Student: The target is KH domain containing 1 like, from Rodentia.

Target sequence: MSTLGKKAWWTLPENFHSPLVLYMEEDLEKHIFGQGDEYLHSIEVHSHTLIQLEPWFTATGQTRVIVVGPPRARKWLLSMIRSLGSRDWCCQDQ

Starting minibinder: QREERREERREERRREYKRELIKLEDKFSEEADRLVREYVRELEEARNSGSIRRIRKRFFRKIQELGDEFKKKVDELKREFRQ

Co-folded model of the target and the binder:
């Protein structure tokens, strides 16, 4: 007898094939995820993603952020991060 | 007649491939679910940011390794059923 329930997103291997990779300044990283990563788990739960933080990844001290999850969830998280970063110049200041 | 038998063999091989793929997907799902549940439990017990970062680093290594292993096995399966 087959199950009729939905599988959790992390049981689908396709959600790990194309991670979203971001680089952000340490100040922004700590603003979003907290000084001691205290917001990180809540963000993962609400965004349906799993997030790896690699601080001081670049020579200038940027954090590499790696996000896995369903494509729509990754896109939503990127939008949230951009909104929280208060950066809105890419389409307006040429 | 002969053409019908060739199509039947191709269809049977496609069904075999799907069955083996489902087995691989089920194994991945079982292992991934186990890893995530352990991860969540460890996070709930963690007391400081150092422990949290270590727990996350270990988990991401394991889940990426599982994903890589799955992809490798699927690629092997595809080659096996093309021949």
């Amino acid at each position: 007898m087959s199950t009729l329930g939905k599988k959790a997103w992390w049981t689908l291997p396709e959600n790990f094939h194309s991670p979203l990779v971001l680089y952000m300044e340490e100040d922004l990283e700590k603003h979003i995820f907290g000084q001691g990563d205290e917001y990180l788990h809540s963000i993962e739960v609400h965004s349906h993603t799993l997030i790896q933080l690699e601080p001081w990844f670049t020579a200038t001290g940027q954090t590499r952020v790696i996000v896995v999850g369903p494509p729509r969830a990754r896109k939503w998280l990127l939008s949230m991060i951009r909104s929280l970063g208060s950066r809105d110049w890419c389409c307006q200041d040429q | 007649q002969r053409e019908e038998r060739r199509e039947e063999r191709r269809e049977e091989r496609r069904r075999e491939y799907k069955r083996e793929l489902i087995k691989l997907e089920d194994k991945f799902s079982e292992e991934a679910d186990r890893l995530v549940r352990e991860y969540v439990r460890e996070l709930e017990e963690a007391r400081n940011s150092g422990s949290i970062r270590r727990i996350r680093k270990r988990f991401f290594r394991k889940i990426q390794e599982l994903g890589d292993e799955f992809k490798k096995k699927v690629d092997e399966l595809k080659r096996e059923f093309r021949q």

Tutor: All structures and binding effects here are computed predictions, not experimental measurements.

Student: Is the variant with F28→T and V36→I a downgrade from the starting design, our template?

Tutor: Yes, a predicted downgrade. Both positions lie in the binder's first helix, where F28 rests against target T11, P13 and F16, and V36 against target W10. The variant has no reliable placement on the target. Small, polar threonine probably cannot replace the ring, but the two mutations' effects cannot be separated.

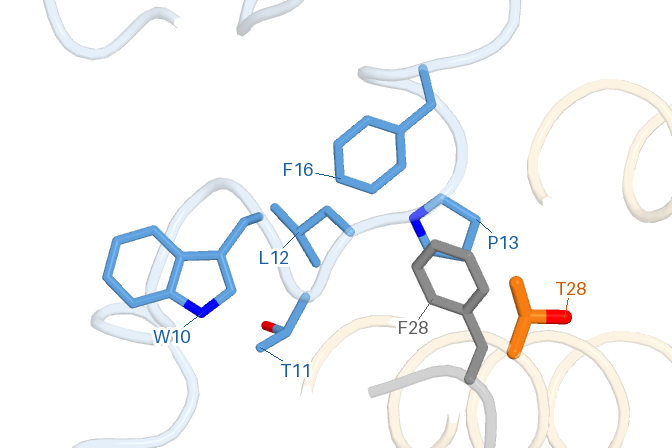
F28→T near target W10, T11, P13 and F16, with the old side chain gray, the new one orange and target residues blue. Throughout, dashed lines are the polar contacts of just the one model drawn; a bond that most other predictions lack is treated as absent in the text.

Student: Imagine a version that differs from the template only by A32→I. How would its affinity compare?

Tutor: Predicted affinity is lower. A32, in the first helix, just grazes target W10, and with isoleucine the binding arrangement becomes uncertain. There may be too little room beside the tryptophan for a branched side chain, so alanine stays.

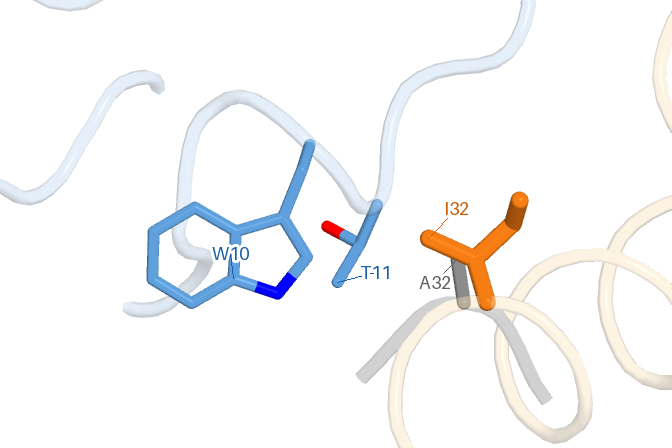
A32→I beside target W10 and T11.

Student: Is binding preserved in the F60→V variant?

Tutor: No, predicted binding is reduced. F60, in the second helix, lies across target strand residues L50, I51 and Q52. The valine variant has no dependable docking position, plausibly because valine is too short to cover that surface. The template keeps F60.

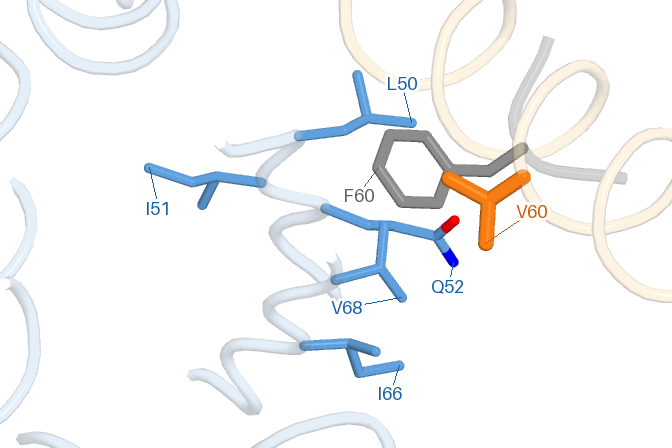
F60→V facing target L50, I51, Q52, I66 and V68.

Student: True or false: compared with the template, G67→Y changes binding very little.

Tutor: False; predicted binding improves greatly. G67, in the second helix, has no lasting contact with the target. Tyrosine reaches target P13, F16 and H17 and hydrogen-bonds to H17. A ring with a polar tip suits this mixed surface, and replacing glycine may also steady the helix. Binder S29 loses its hydrogen bond to the target's T11 backbone, and binder Y39 leaves target L50, but the gain evidently outweighs both. This becomes the template.

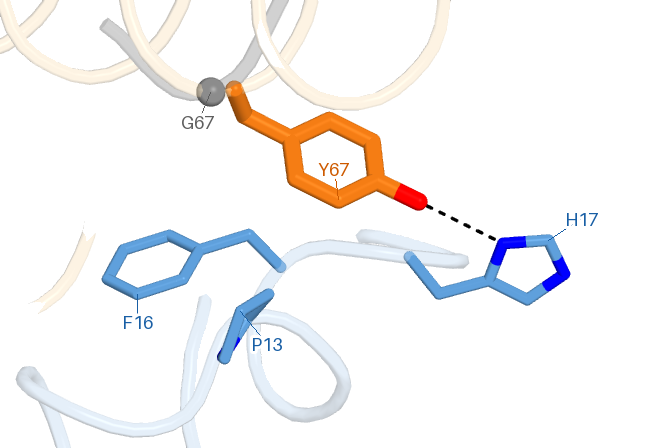
G67→Y with target P13, F16 and H17.

Student: Can you tell me whether K57→R improves affinity?

Tutor: No, predicted affinity is steady. Lysine and arginine both merely brush target Q52 from the second helix. The charge is the same and no new interaction appears, so K57 stays.

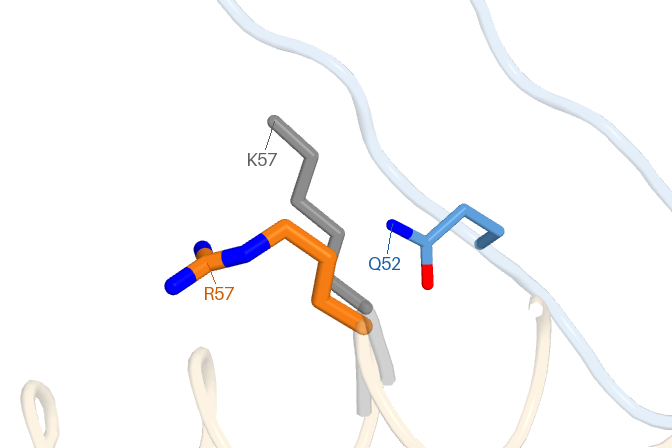
K57→R near target Q52.

Student: Could Q64→M cost the binder some of its grip?

Tutor: No, the modelled grip tightens. Q64, in the second helix, makes no consistent target contact, whereas methionine settles against V68 on a target strand. A flexible, nonpolar side chain probably suits that valine better than an amide does. M64 joins the template.

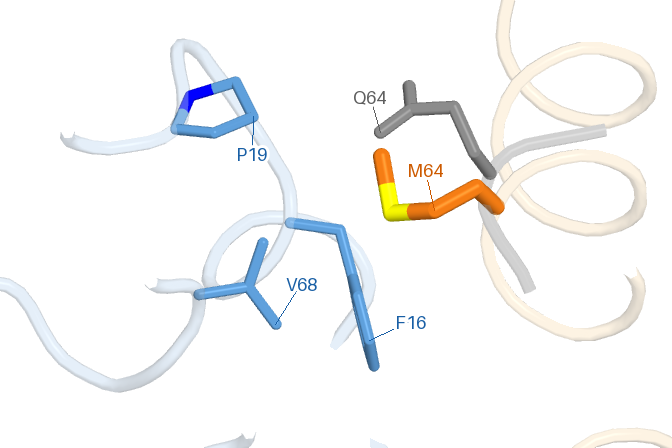
Q64→M near target F16, P19 and V68.

Student: Should the variant with F28→Y and R56→V be considered a downgrade?

Tutor: Yes, a large predicted downgrade. In the template, F28 meets target T11, P13 and F16. R56, in the second helix, lies along target L40, forms a salt bridge with E44 and hydrogen-bonds to the I51 backbone. The variant finds no trustworthy placement. Valine's side chain cannot make those polar links, and tyrosine's hydroxyl might crowd its site, but this pair cannot apportion the loss. Neither is kept.

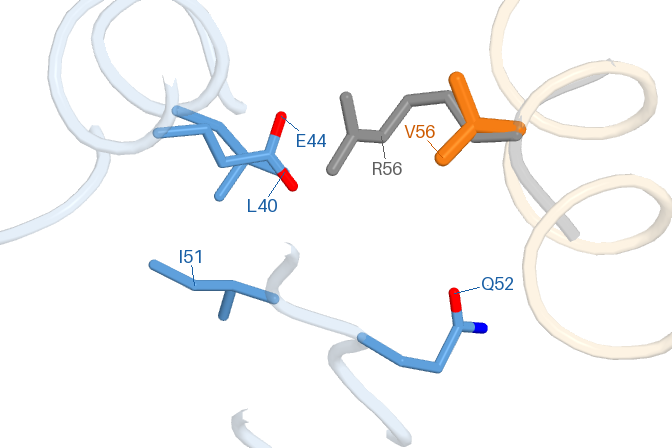
R56→V near target L40, E44, I51 and Q52, with the variant laid onto the earlier design's pose.

Student: Suppose the only differences from the template are D33→N and Y39→F. How would affinity compare?

Tutor: Predicted affinity is higher. Both sit in the first helix. Position 33 hydrogen-bonds to target W10 as either aspartate or asparagine, and position 39 has no stable target contact with either ring. The variant sheds a charge and a hydroxyl, but the contacts do not explain the gain or show which mutation matters. Both enter the template.

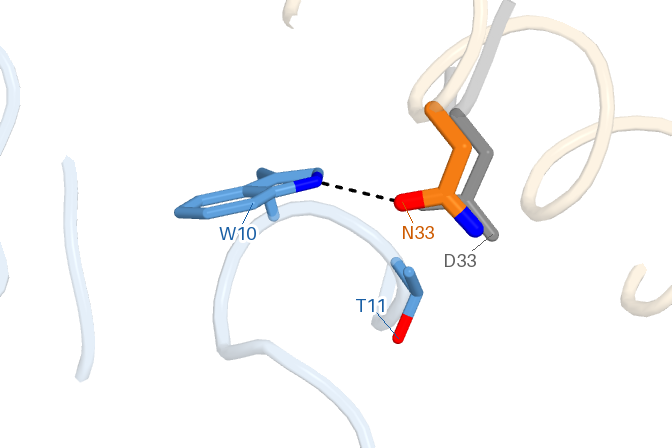
D33→N beside target W10 and T11.

Student: Does the V36→F variant preserve binding?

Tutor: Yes, it is essentially preserved in the prediction. Valine already leans on target W10. Phenylalanine keeps that contact and adds target W9, while binder F39 comes against target L50. More contact does not always bring a benefit, and the template retains V36.

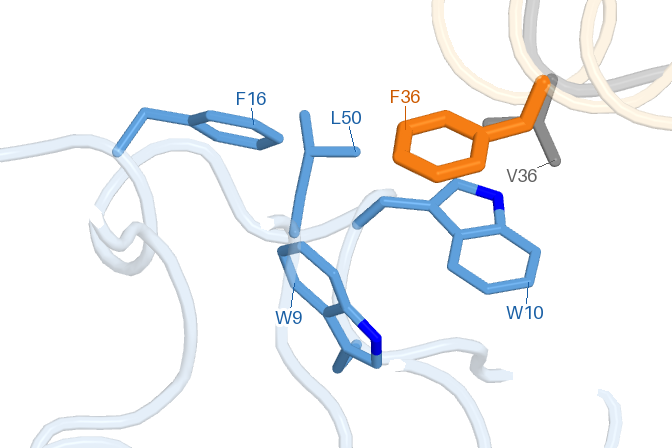
V36→F with target W9, W10, F16 and L50.

Student: True or false: M64→L makes very little difference to binding.

Tutor: False; computed binding deteriorates. In the current template, M64 only skims target F16, P19 and V68. Leucine skims F16 and V68 but misses P19, while binder F60 gains contact with target I51 and V68. Methionine's longer, unbranched chain may fit better, though such light contacts make that tentative. M64 stays.

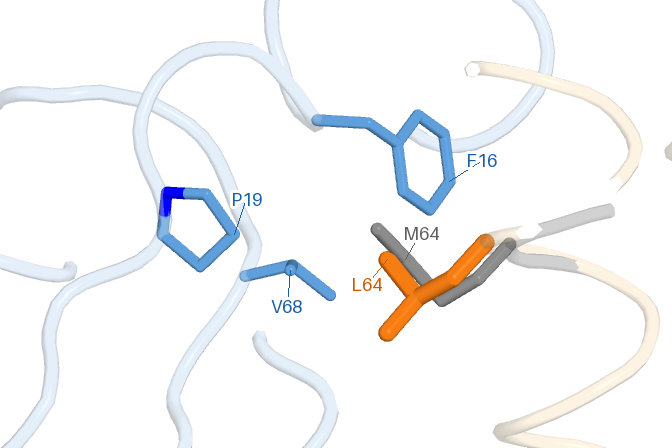
M64→L near target F16, P19 and V68.

Student: Does I63→V improve affinity for the target?

Tutor: No, modelled affinity holds level. Both side chains press on target F16 from the second helix, so isoleucine's extra carbon appears dispensable. With no gain, I63 is retained.

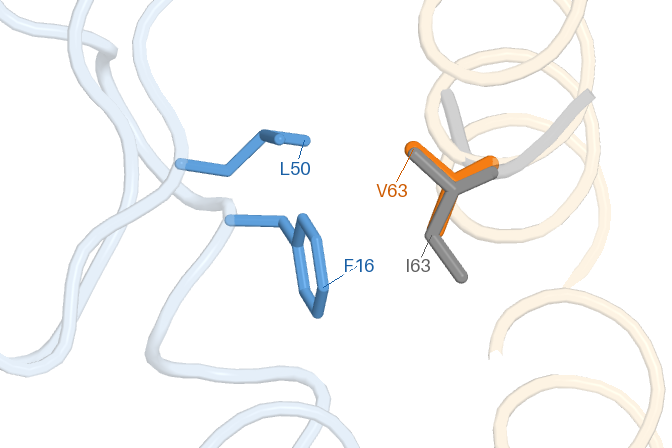
I63→V near target F16 and L50.

Student: Could Q1→H loosen the binder's grip?

Tutor: No, the predicted grip stays as before. This is the loop at the binder's N-terminus, where neither residue engages the target. The template keeps Q1.

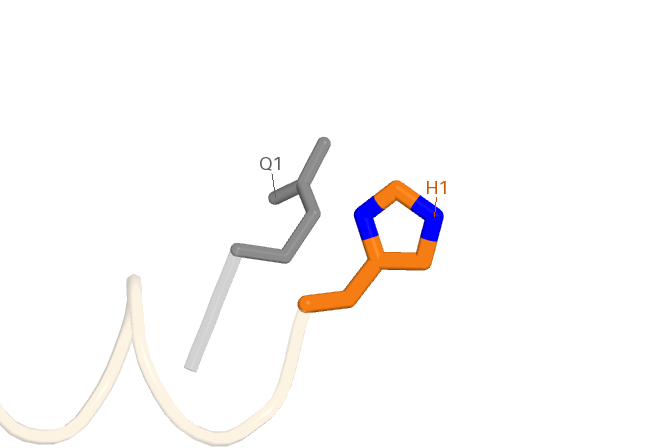
Q1→H, with the old binder laid onto the new pose and no target residue close enough to draw.

Student: Would you call the K73→A variant a downgrade?

Tutor: No, essentially a lateral move in the prediction. Neither lysine nor alanine holds a target contact from this spot on the second helix, which probably explains why the charge is expendable. K73 remains.

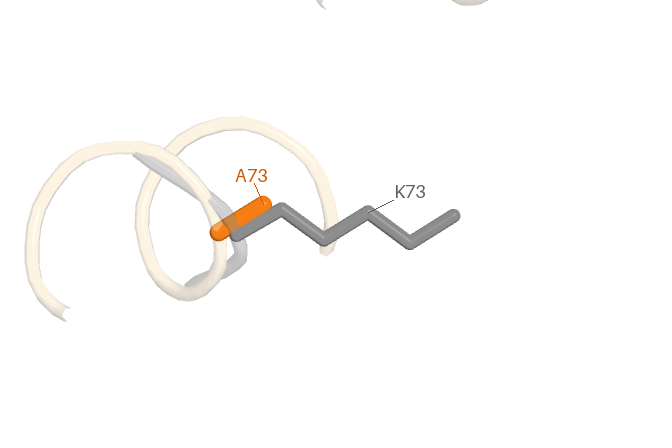
K73→A, with no target residue close enough to draw.

Student: Picture the template with just F59→Y. How would its affinity compare?

Tutor: Expected affinity is roughly unchanged. Either ring rests on target L50 from the second helix, and the added hydroxyl finds no partner on the target. The ring seems to do the work, and F59 stays.

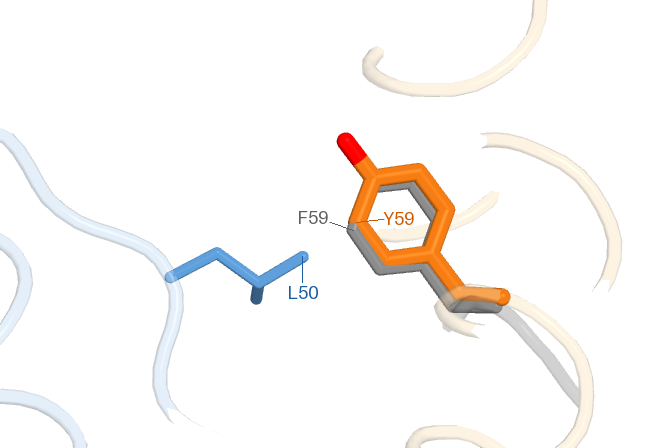
F59→Y against target L50.

Student: Is binding preserved with F28→I?

Tutor: No, it is predicted to weaken. Phenylalanine covers target T11, P13 and F16, while isoleucine maintains none of those contacts. Binder Y67 also loses its packing and hydrogen bond with target H17, bonding instead to the W10 backbone. Being hydrophobic is apparently not enough here: the broad ring may both fill the site and help position Y67. F28 is kept.

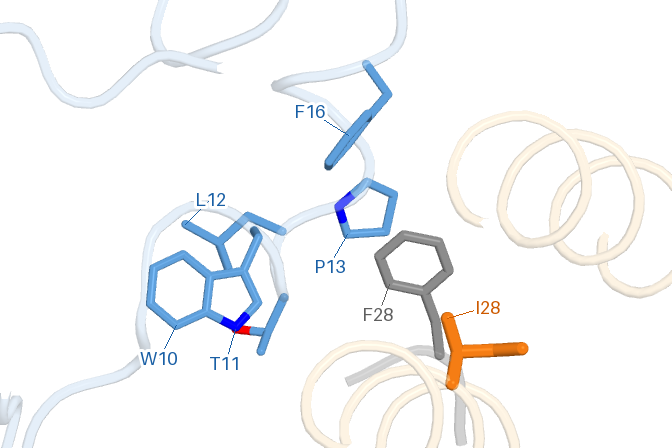
F28→I near target W10, T11, P13 and F16.

Student: True or false: L43→N leaves binding much as it is.

Tutor: True, as predicted. L43, in the first helix, touches target H41 in the starting design but has no persistent target contact in the current template. Asparagine has none either, so there seems little to lose. The template is unchanged.

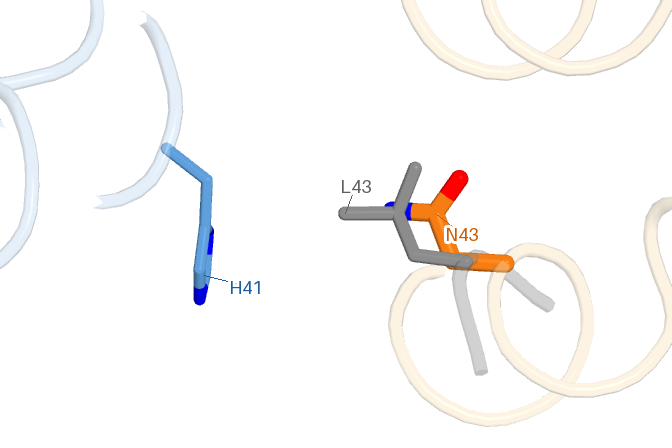
L43→N near target H41.

Student: Does K57→R improve affinity in the present template?

Tutor: No, computed affinity is again steady. Even with the mutations adopted since, either positive side chain makes only glancing contact with target Q52. K57 stays.

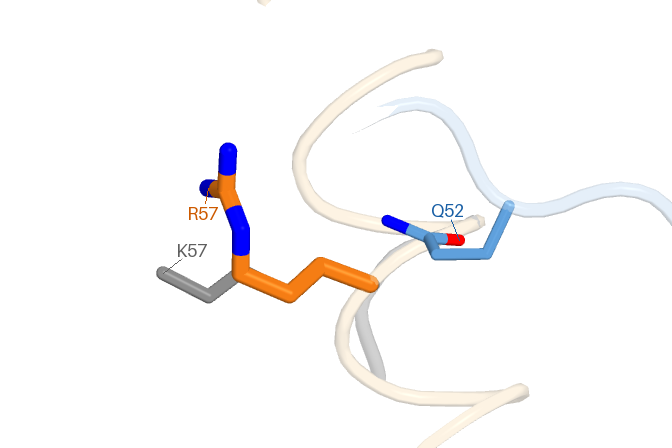
K57→R beside target Q52 in the later template.

Student: Could R56→I cost the binder some of its grip?

Tutor: Yes, the predicted grip loosens sharply. Isoleucine still touches target L40, but the salt bridge to target E44 disappears. That suggests arginine's charged tip matters more than its nonpolar stem can make up for. It also fits the large predicted drop in the variant containing R56→V, although F28→Y remains untested alone. R56 is retained.

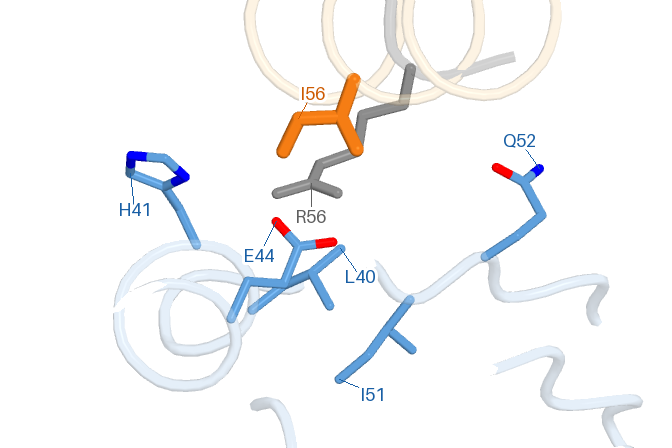
R56→I with target L40, H41, E44, I51 and Q52.

Student: Which design is best overall?

Tutor: The template carrying G67→Y, Q64→M, D33→N and Y39→F. Its predicted binding is far better than the starting design's, and its interface is modelled with confidence.

Final sequence: QREERREERREERRREYKRELIKLEDKFSEEANRLVREFVRELEEARNSGSIRRIRKRFFRKIMELYDEFKKKVDELKREFRQ

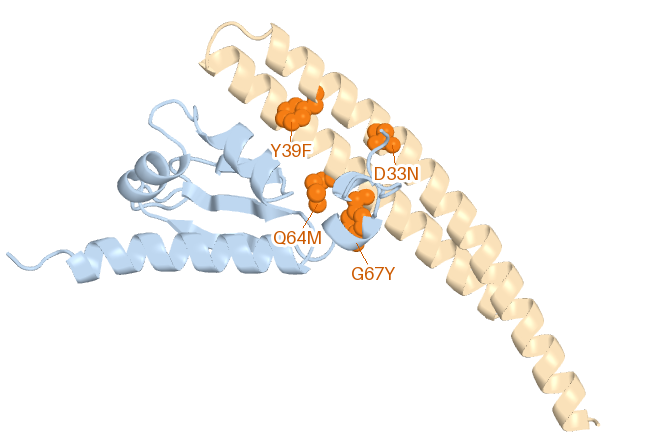
The final complex, with the target pale blue, the binder pale orange and side chains that differ from the start as orange spheres.

Student: So what does this target want from a binder?

Tutor: The predictions favor aromatic cover for the target's helical patch around P13 and F16. Binder F28 spans T11, P13 and F16, and Y67 adds a ring and a hydrogen bond to H17. Binder F70 also touches P13, and either isoleucine or valine at 63 serves against F16.

Along the target's strands, they favor a large ring at binder position 60, which covers L50, Q52 and I66 in the final design. Position 59 takes phenylalanine or tyrosine against L50, and 64 does better with methionine than with glutamine or leucine. They strongly favor arginine at 56, long enough to lie along target L40 and positively charged to pair with E44.

Around target W10, they favor a small alanine at binder position 32, with valine or phenylalanine at 36. Binder N33 keeps a hydrogen bond to W10, though its benefit is seen only together with F39. Positions 1, 43, 57 and 73 tolerate the mutations tried. The changes to avoid, by these predictions, are trading the rings at 28 or 60 for smaller side chains, crowding position 32, and replacing R56 with a short hydrophobic residue.